Nanobody recognition of a bacterial ferredoxin domain

An arginine stands on a helix of the target, between an isoleucine one turn before it and an aspartate one turn after. This charged and hydrophobic surface, with the strand beside it, forms a nanobody site on a (2Fe-2S) ferredoxin domain-containing protein from the Terrabacteria group. Every structure and outcome described here is computed, and none comes from an assay.

Target sequence: MDKLEVSICVGSSCHLKGSREVIEEAREQIDRLHLQDKIELKAAFCFGQCGHDGVTFKINDEIIPGITKEKVASLFEDTILPLVK

Starting nanobody: EVQLVESGGGLVEAGGSLRLSCVASGLTESIGSMAWFRQVPGQEREFVSHIYIMLGLTYYADSVKGRFTISRDNAKNAMYLQMNELKPDDTAVYYCAADTDKYRLLYGPENFDFWGQGTQVTVSS

The predicted pose of the binder on its target:
């Protein structure tokens, strides 16, 4: 009930392969950090953001573009963990 | 409105293989993801494998990674679990489950509204 909602954009075809890798890494971070009961991870077709570098996350109401596979761990450590109840 | 029927369970020697099937009927176009769980009596249901249908994304519990493969045949509304290199610890009742949220990416058992009745897998050594 008190889960933090984290959405990952899967809309743009030019980022589809990048979204798959980022989703996989996000799932691994959730497992590593034991966040299964604290996070709701969702796909979104959200934004019409056509950047070619990285994937857009929505964390609560904040839009965070430019997330690559390599940045997912730091996003969890620096941004997501502090928001988890 | 979604009904799930598992089949393919049975008795197999350690090191052997089985293929489980889960056939969905009813309002099957509403399904966003499907999963396999297993349960040993007296224990909570354990996640085994998950497939997110829109993107074809698969995920596996660490205990089965490399040995089990989830797949789906959209034309038959069927999901499969190929189980290789079976171990006595894989003995359980295996359940298929369906989540009708097309956007949820996680696989906690509370996310699944529709469940099959289960099929027994027994691995002897």
């Amino acid at each position: 009930m008190d889960k933090l909602e984290v959405s990952i954009c899967v809309g743009s075809s030019c980022h589809l392969k990048g979204s798959r890798e980022v989703i996989e890494e996000a799932r691994e971070q959730i497992d590593r950090l034991h966040l299964q009961d604290k996070i709701e991870l969702k796909a979104a077709f959200c934004f019409g953001q056509c950047g070619h570098d990285g994937v857009t996350f929505k964390i609560n109401d904040e839009i965070i573009p430019g997330i690559t596979k390599e940045k997912v761990a730091s996003l969890f450590e620096d941004t997501i963990l502090p928001l988890v109840k | 409105e979604v009904q799930l029927v598992e089949s393919g369970g049975g008795l197999v020697e350690a090191g052997g293989s089985l293929r489980l099937s889960c056939v969905a009927s009813g309002l099957t176009e509403s399904i966003g993801s499907m999963a396999w769980f297993r349960q040993v009596p007296g224990q909570e249901r354990e996640f085994v494998s998950h497939i997110y249908i829109m993107l074809g994304l698969t995920y596996y519990a660490d205990s089965v990674k490399g040995r089990f493969t989830i797949s789906r045949d959209n034309a038959k509304n069927a999901m499969y679990l190929q189980m290789n290199e079976l171990k006595p610890d894989d003995t359980a009742v295996y359940y298929c489950a369906a989540d009708t949220d097309k956007y949820r990416l996680l696989y906690g058992p509370e996310n699944f509204d529709f469940w099959g009745q289960g099929t027994q897998v027994t691995v002897s050594s």

Numbering is sequential along each chain, without an antibody scheme. Residues cited below 50 belong to the target, and the rest to the binder. In the starting model, the binder's CDR2 lies against the helix bearing Arg20, Ile23, Arg27 and Asp31, while CDR3 follows the strand from Glu40 to Ala43. Each candidate is made from the current lead, initially this design, and compared with it.

The first candidate, p.Arg104Tyr/p.Leu105Phe/p.Leu106Ala/p.Glu110Arg, is strongly disfavored by the calculation. No reliable complex emerges. The replacements remove the charges that pair with the target's Glu40 and Lys3 and resize two leucines resting on Leu41, so no single cause can be assigned.

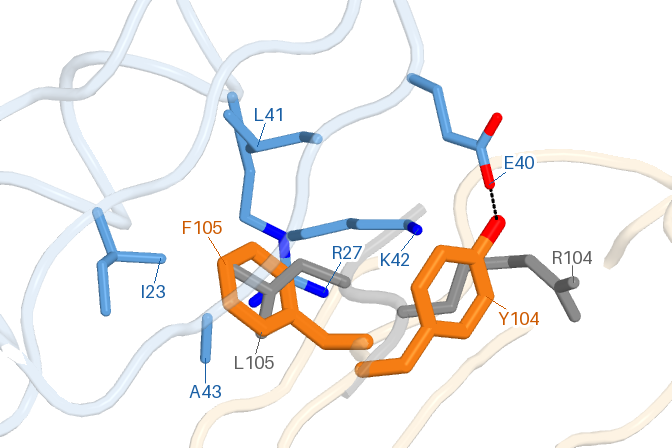
Replacements p.Leu105Phe/p.Arg104Tyr near target Ile23, Glu40 and Leu41, with old side chains gray, new ones orange and target residues blue. Only one of the repeated predictions is pictured each time, with dashes for its possible hydrogen bonds; a bond that most other predictions lack is treated as absent in the text.

With p.Leu105Ile, predicted binding is weaker. The binder's Leu105 nestles against Ile23, Leu41, Lys42 and Ala43, and its backbone hydrogen-bonds to Arg27 and to the backbone of Leu41. Isoleucine gives no dependable placement. It is similarly hydrophobic but branches closer to the backbone, which suggests that shape matters here.

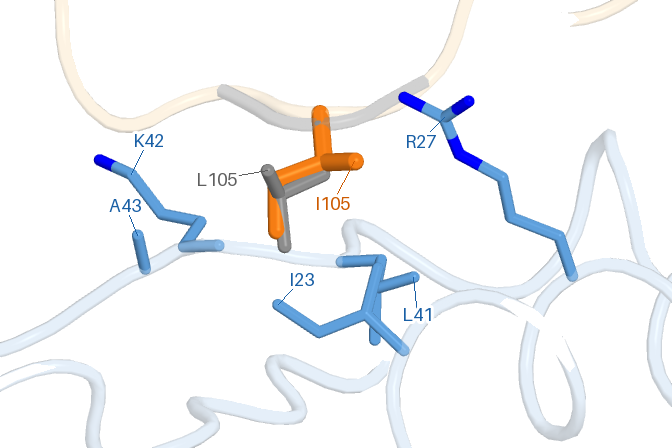
Replacement p.Leu105Ile beside target Ile23, Arg27 and Leu41.

The CDR2 pair p.Leu55Ile/p.Leu57Met is predicted to be harmless, though no gain. Ile55 still touches the target's Val10, and Met57 still covers Arg20 and Ile23. The backbone bond from position 55 to Arg20 and the Glu110 salt bridge to Lys3 lapse with little net effect. The starting design remains the current lead.

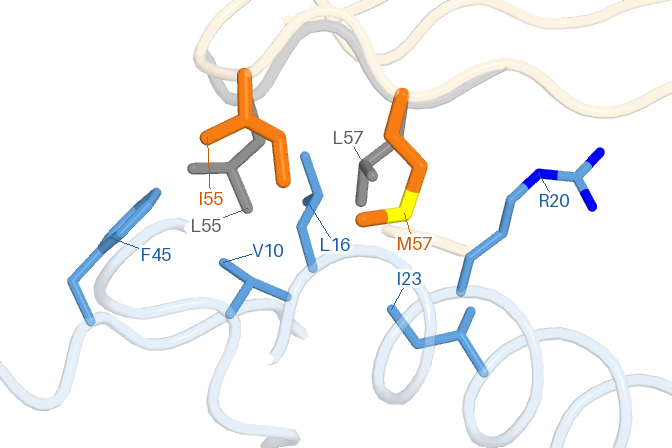
Replacements p.Leu57Met/p.Leu55Ile near target Val10, Arg20 and Ile23, with the old binder laid onto the new pose.

Candidate p.His50Trp/p.Gly56Trp underperforms badly in silico. The original CDR2 residues only graze Arg27 and Arg20, respectively, and with two tryptophans the nanobody cannot be placed with confidence. One or both positions may lack room for so large a ring.

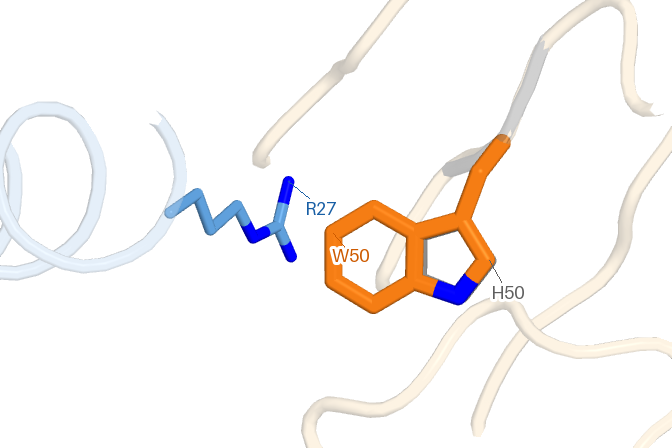
Replacement p.His50Trp near target Arg27, laid onto the earlier pose.

For p.Leu105Gly, predicted binding is much weaker, and the complex is poorly defined. Glycine can still form backbone hydrogen bonds, but it offers nothing to the hydrophobic surface of Ile23 and Leu41 and loosens the loop. The leucine side chain probably holds those bonds in register.

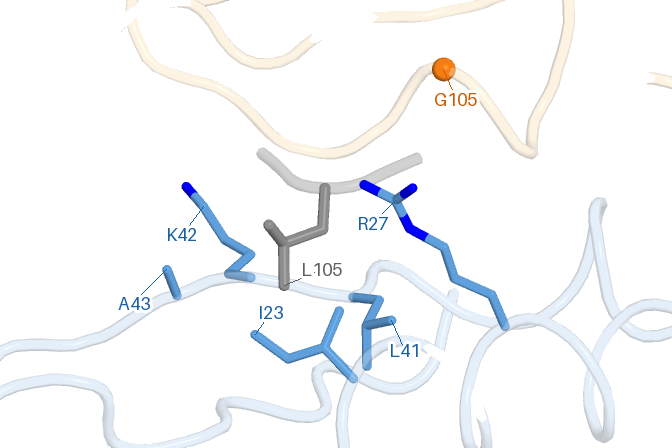
Replacement p.Leu105Gly near target Ile23, Leu41 and Ala43, laid onto the earlier pose.

Next door, p.Arg104Leu is predicted to be very harmful. The arginine lies along the target's Glu40 and forms a salt bridge with it, whereas leucine yields no settled arrangement. A hydrophobic group seems a poor neighbor for this acidic part of the strand.

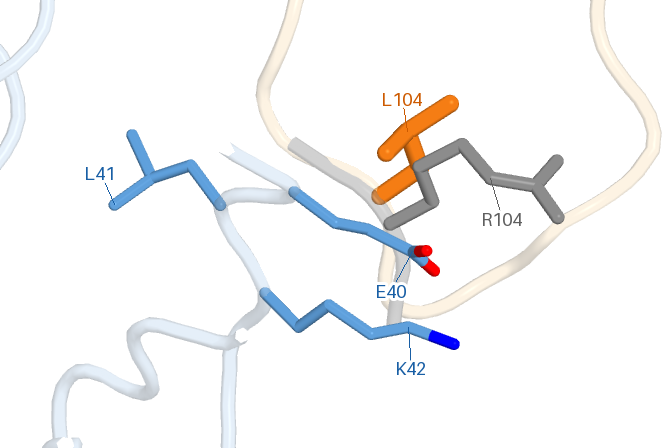
Replacement p.Arg104Leu beside target Glu40, Leu41 and Lys42.

The calculation heavily disfavors p.Tyr59Asp/p.Leu105Gln and finds no convincing complex. Tyr59 in CDR2 leans on Arg27 and hydrogen-bonds to Asp31, which an aspartate could repel. Glutamine meanwhile brings a polar amide to the leucine's hydrophobic seat. Either could account for the loss.

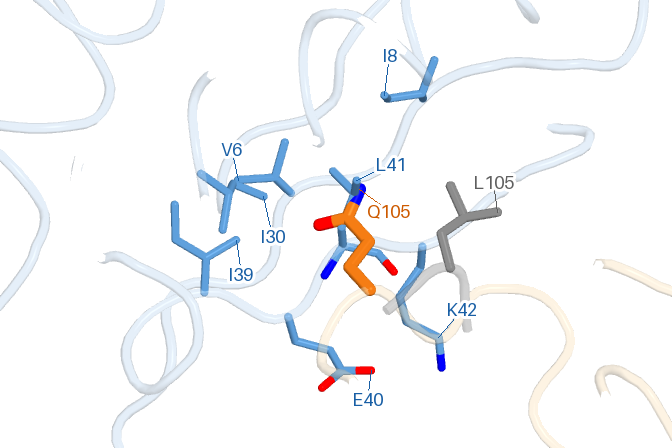
Replacement p.Leu105Gln near target Ile8, Ile30 and Leu41, laid onto the earlier pose.

Predicted binding is far weaker for p.Leu57Phe/p.Tyr59Gly/p.Leu105Met/p.Tyr107Phe, whose position on the target is unresolved. Both tyrosine hydroxyls that bond to Asp31 disappear, and the side chains against Ile23 change too. The individual effects cannot be separated.

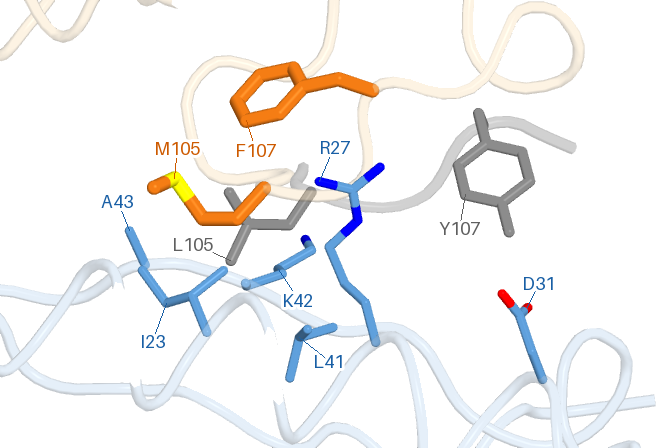
Replacements p.Leu105Met/p.Tyr107Phe near target Ile23, Asp31 and Leu41.

Candidate p.Leu57Phe/p.Asn111Tyr outperforms the current lead in silico and takes its place. Phe57 keeps the contacts with Arg20 and Ile23, where a flat ring suits both arginine and aliphatic surfaces. In CDR3, Tyr111 hydrogen-bonds to Lys3, while the asparagine had no stable partner. The binder's Thr58 and Tyr59 also engage Arg20, although Leu55 loses its bond to that residue, Arg104 its packing on Glu40, and Glu110 its salt bridge. The credit belongs to the pair.

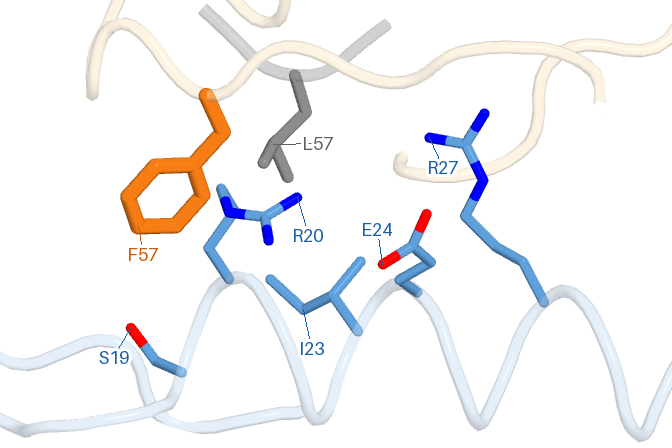
Replacement p.Leu57Phe beside target Ser19, Arg20 and Ile23.

The combination p.Tyr52Thr/p.Phe57Trp/p.Asp101Asn/p.Tyr107His is strongly disfavored by the calculation, leaving no trustworthy model. It shrinks the residue on Ala43, enlarges the ring on Ile23, neutralizes the partner of Lys42 and shortens the side chain reaching Asp31. Any of these may contribute.

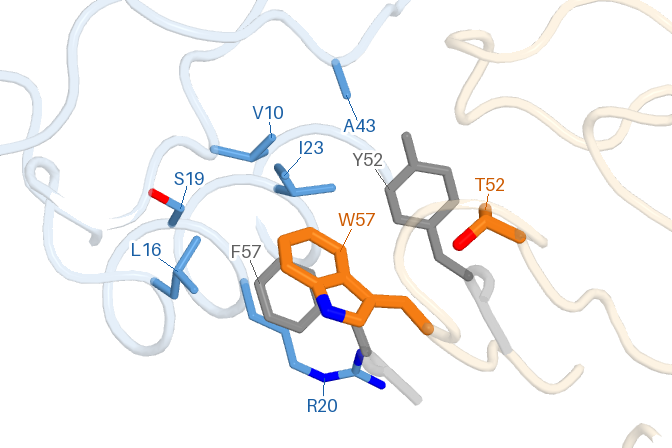
Replacements p.Phe57Trp/p.Tyr52Thr near target Arg20, Ile23 and Ala43.

With p.Gly56Asn, predicted binding is stronger, and this candidate becomes the current lead. Neither residue touches the target consistently, so contacts do not explain the gain. Asparagine can adopt turn conformations usually taken by glycine and may steady CDR2.

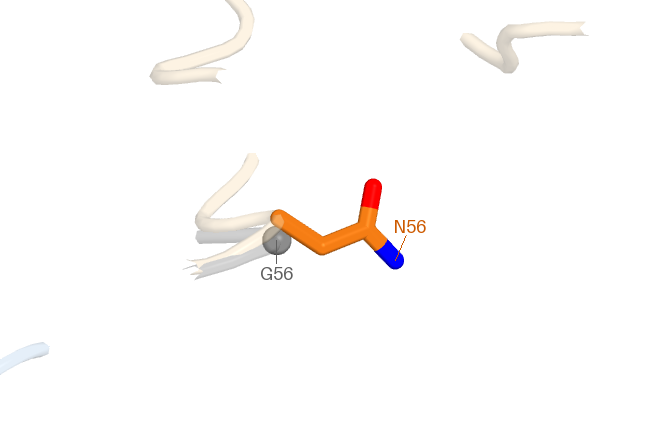
Replacement p.Gly56Asn, with no target residue close enough to be drawn.

On this background, p.Leu105Phe is predicted to be severely harmful. The leucine now reaches the target's Ile8 as well as its earlier partners, but phenylalanine gives no credible complex. Together with the isoleucine and glycine results, this implies a close fit that a rigid ring cannot reproduce.

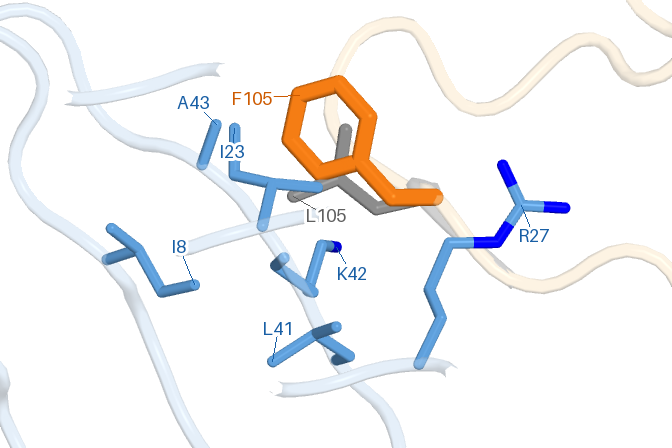
Replacement p.Leu105Phe among target Ile8, Ile23 and Leu41.

Candidate p.Phe57Ile/p.Tyr107Phe underperforms by a wide margin in silico. Ile57 still meets Arg20 and Ile23, and Phe107 still lies on Arg27, but without a hydroxyl it cannot bond to Asp31. Thr58 and Tyr59 also let go of Arg20. Contacts gained elsewhere, including an Arg104 salt bridge to Glu40, do not compensate. The missing hydroxyl is a plausible cause, though the loss of the ring at 57 may matter too.

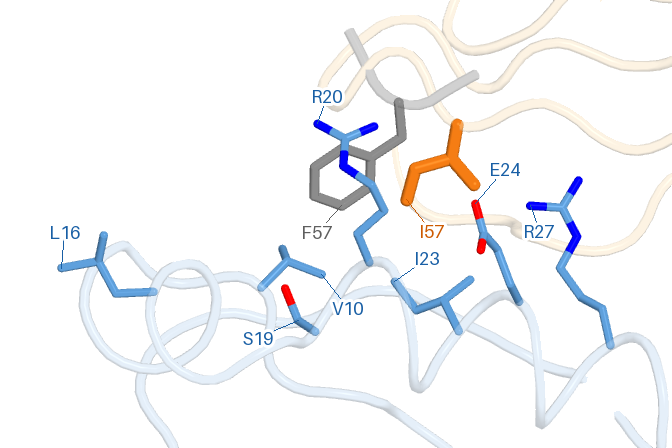
Replacement p.Phe57Ile beside target Arg20 and Ile23.

Predicted binding is much weaker with p.Tyr52Pro/p.Phe57Leu/p.Tyr59Leu/p.Tyr107Trp, and the docking is uncertain. In the current lead, Tyr59 runs along the helix from Arg20 to Arg27 and bonds to the Arg20 backbone, which a leucine side chain cannot do. CDR2 loses two further rings, and tryptophan displaces the hydroxyl serving Asp31, so the damage may be shared.

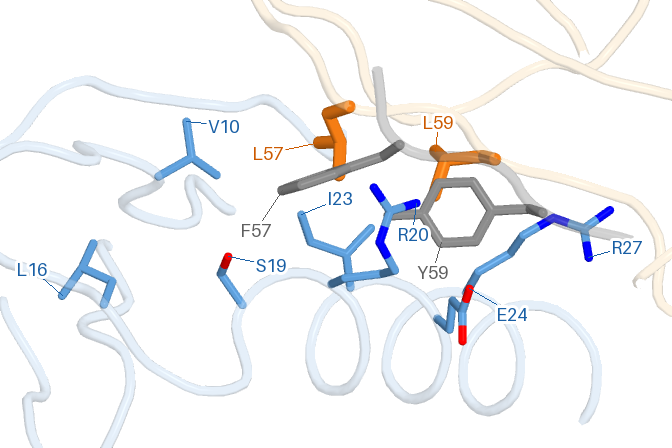
Replacements p.Phe57Leu/p.Tyr59Leu along target Arg20, Ile23, Glu24 and Arg27.

The set p.Tyr52Asn/p.Tyr59Met/p.Leu105Arg/p.Tyr111Leu is predicted to be very harmful and produces no reliable structure. Arginine brings a charge to the hydrophobic patch at Ile23 and Leu41, a likely liability. However, the hydroxyls bonding to Arg20 and Lys3 are removed at the same time.

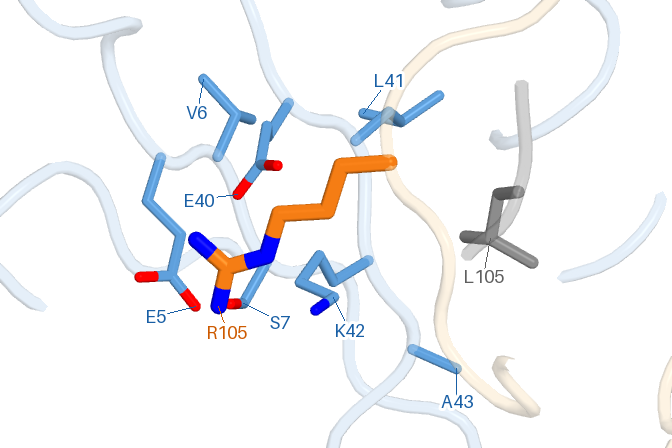
Replacement p.Leu105Arg near target Glu40, Leu41 and Lys42, laid onto the earlier pose.

For p.His50Tyr/p.Tyr111Asp, the calculation is strongly unfavorable and settles on no clear complex. His50 now hydrogen-bonds to Arg27, and Tyr111 to Lys3. Aspartate complements lysine in charge but may be too short to reach it, while tyrosine at 50, like tryptophan, may be too bulky.

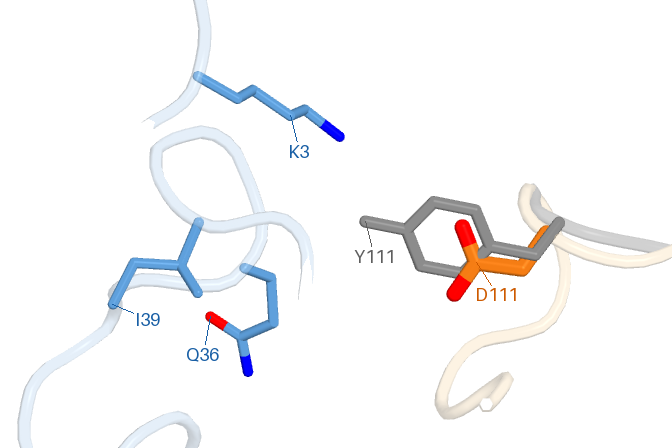
Replacement p.Tyr111Asp near target Lys3, Gln36 and Ile39, laid onto the earlier pose.

Candidate p.Leu106Thr greatly underperforms in silico. Threonine trades the leucine's packing on Leu41 for a hydrogen bond to that residue's backbone. The neighboring Leu105 loses its contact with Ile8 and its bond to Arg27, and Tyr59 stops packing on Arg20, although Arg104 pairs with Glu40. Hydrophobic bulk at 106 apparently supports the loop better than an added polar bond.

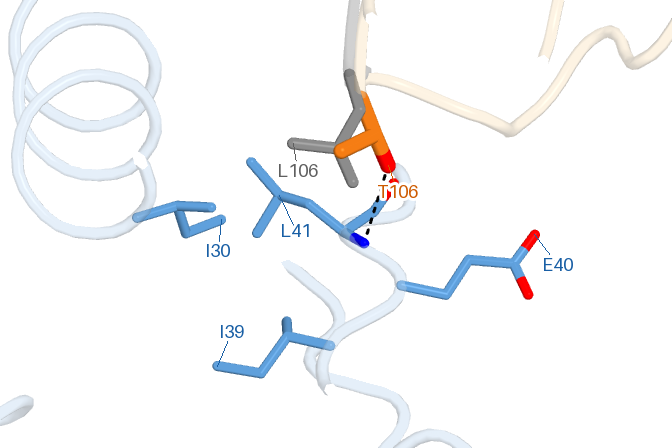
Replacement p.Leu106Thr near target Ile30, Ile39 and Leu41.

The calculation favors p.Tyr52Trp/p.Leu55Tyr/p.Gly108Met/p.Phe112Met, which becomes the current lead. Trp52 spans Val10 and Ala43, where tyrosine only brushed the alanine. Tyr55 keeps the contact with Val10, extends to Leu16 and hydrogen-bonds to the Val10 backbone. In CDR3, Met108 newly meets Gln36, while position 112 still has no steady partner. The backbones of 55 and 56 take over bonding to Arg20 from Thr58 and Tyr59, and Tyr59 shifts toward Arg27 and Glu28. Fuller coverage of the hydrophobic surface probably helps, but no replacement is isolated.

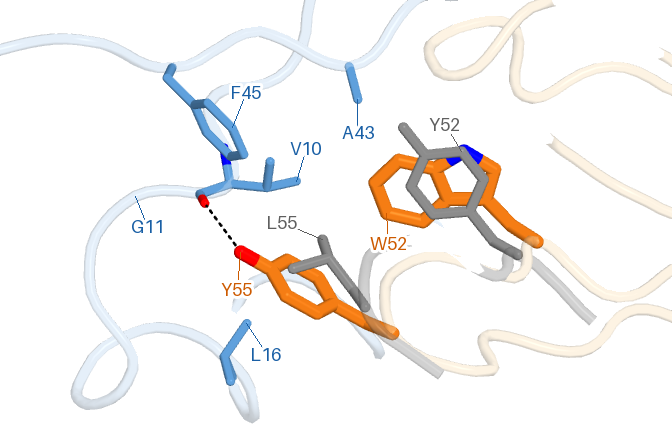
Replacements p.Leu55Tyr/p.Tyr52Trp around target Val10, Leu16 and Ala43.

With p.Trp52Tyr/p.Tyr55His/p.Asn56Tyr/p.Leu105Pro, predicted binding is far weaker and no dependable complex forms. Smaller rings now occupy the positions facing Val10, and a larger residue sits at 56. Proline also lacks the leucine's reach and its backbone NH, which could break the pairing with Leu41.

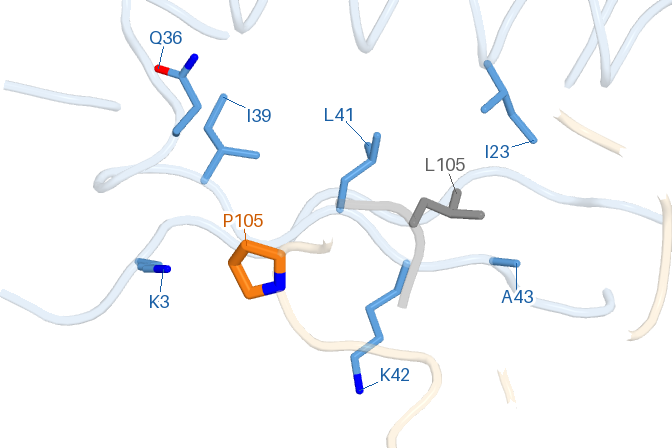
Replacement p.Leu105Pro near target Ile23, Leu41 and Ala43, laid onto the earlier pose.

The best design overall therefore carries p.Tyr52Trp/p.Leu55Tyr/p.Gly56Asn/p.Leu57Phe/p.Gly108Met/p.Asn111Tyr/p.Phe112Met. Its predicted binding is far stronger than that of the starting nanobody, with moderate confidence in the modelled interface.

Final nanobody: EVQLVESGGGLVEAGGSLRLSCVASGLTESIGSMAWFRQVPGQEREFVSHIWIMYNFTYYADSVKGRFTISRDNAKNAMYLQMNELKPDDTAVYYCAADTDKYRLLYMPEYMDFWGQGTQVTVSS

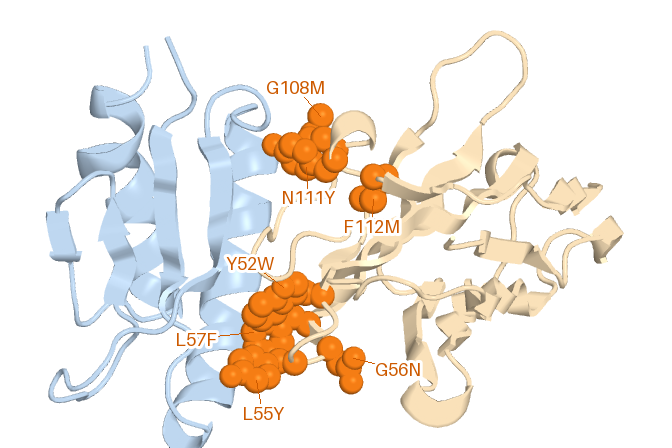
The final complex, with the target pale blue, the binder pale orange and side chains that differ from the start as orange spheres.

The predictions favor a CDR3 that pairs its backbone with the target strand at Leu41 and Ala43, with leucines at 105 and 106 covering Ile23, Ile30 and Leu41. In CDR2 they favor aromatic residues, as a group, at 52, 55, 57 and 59, over Val10, Leu16 and the helix, with asparagine at 56. Around this core, the favored design supplies polar partners: His50 for Arg27, Tyr59 and Tyr107 for Asp31, Asp101 for Lys42, Tyr111 for Lys3 and framework Lys65 for Glu28. Most of these are not tested singly.

The calculations argue most directly against altering the size or branching of Leu105, putting the small polar threonine at 106, or exchanging Arg104 for leucine, even though its salt bridge is absent from the final model. With less certainty, they disfavor large rings at 50 and 56 and removal of the hydroxyls facing Asp31.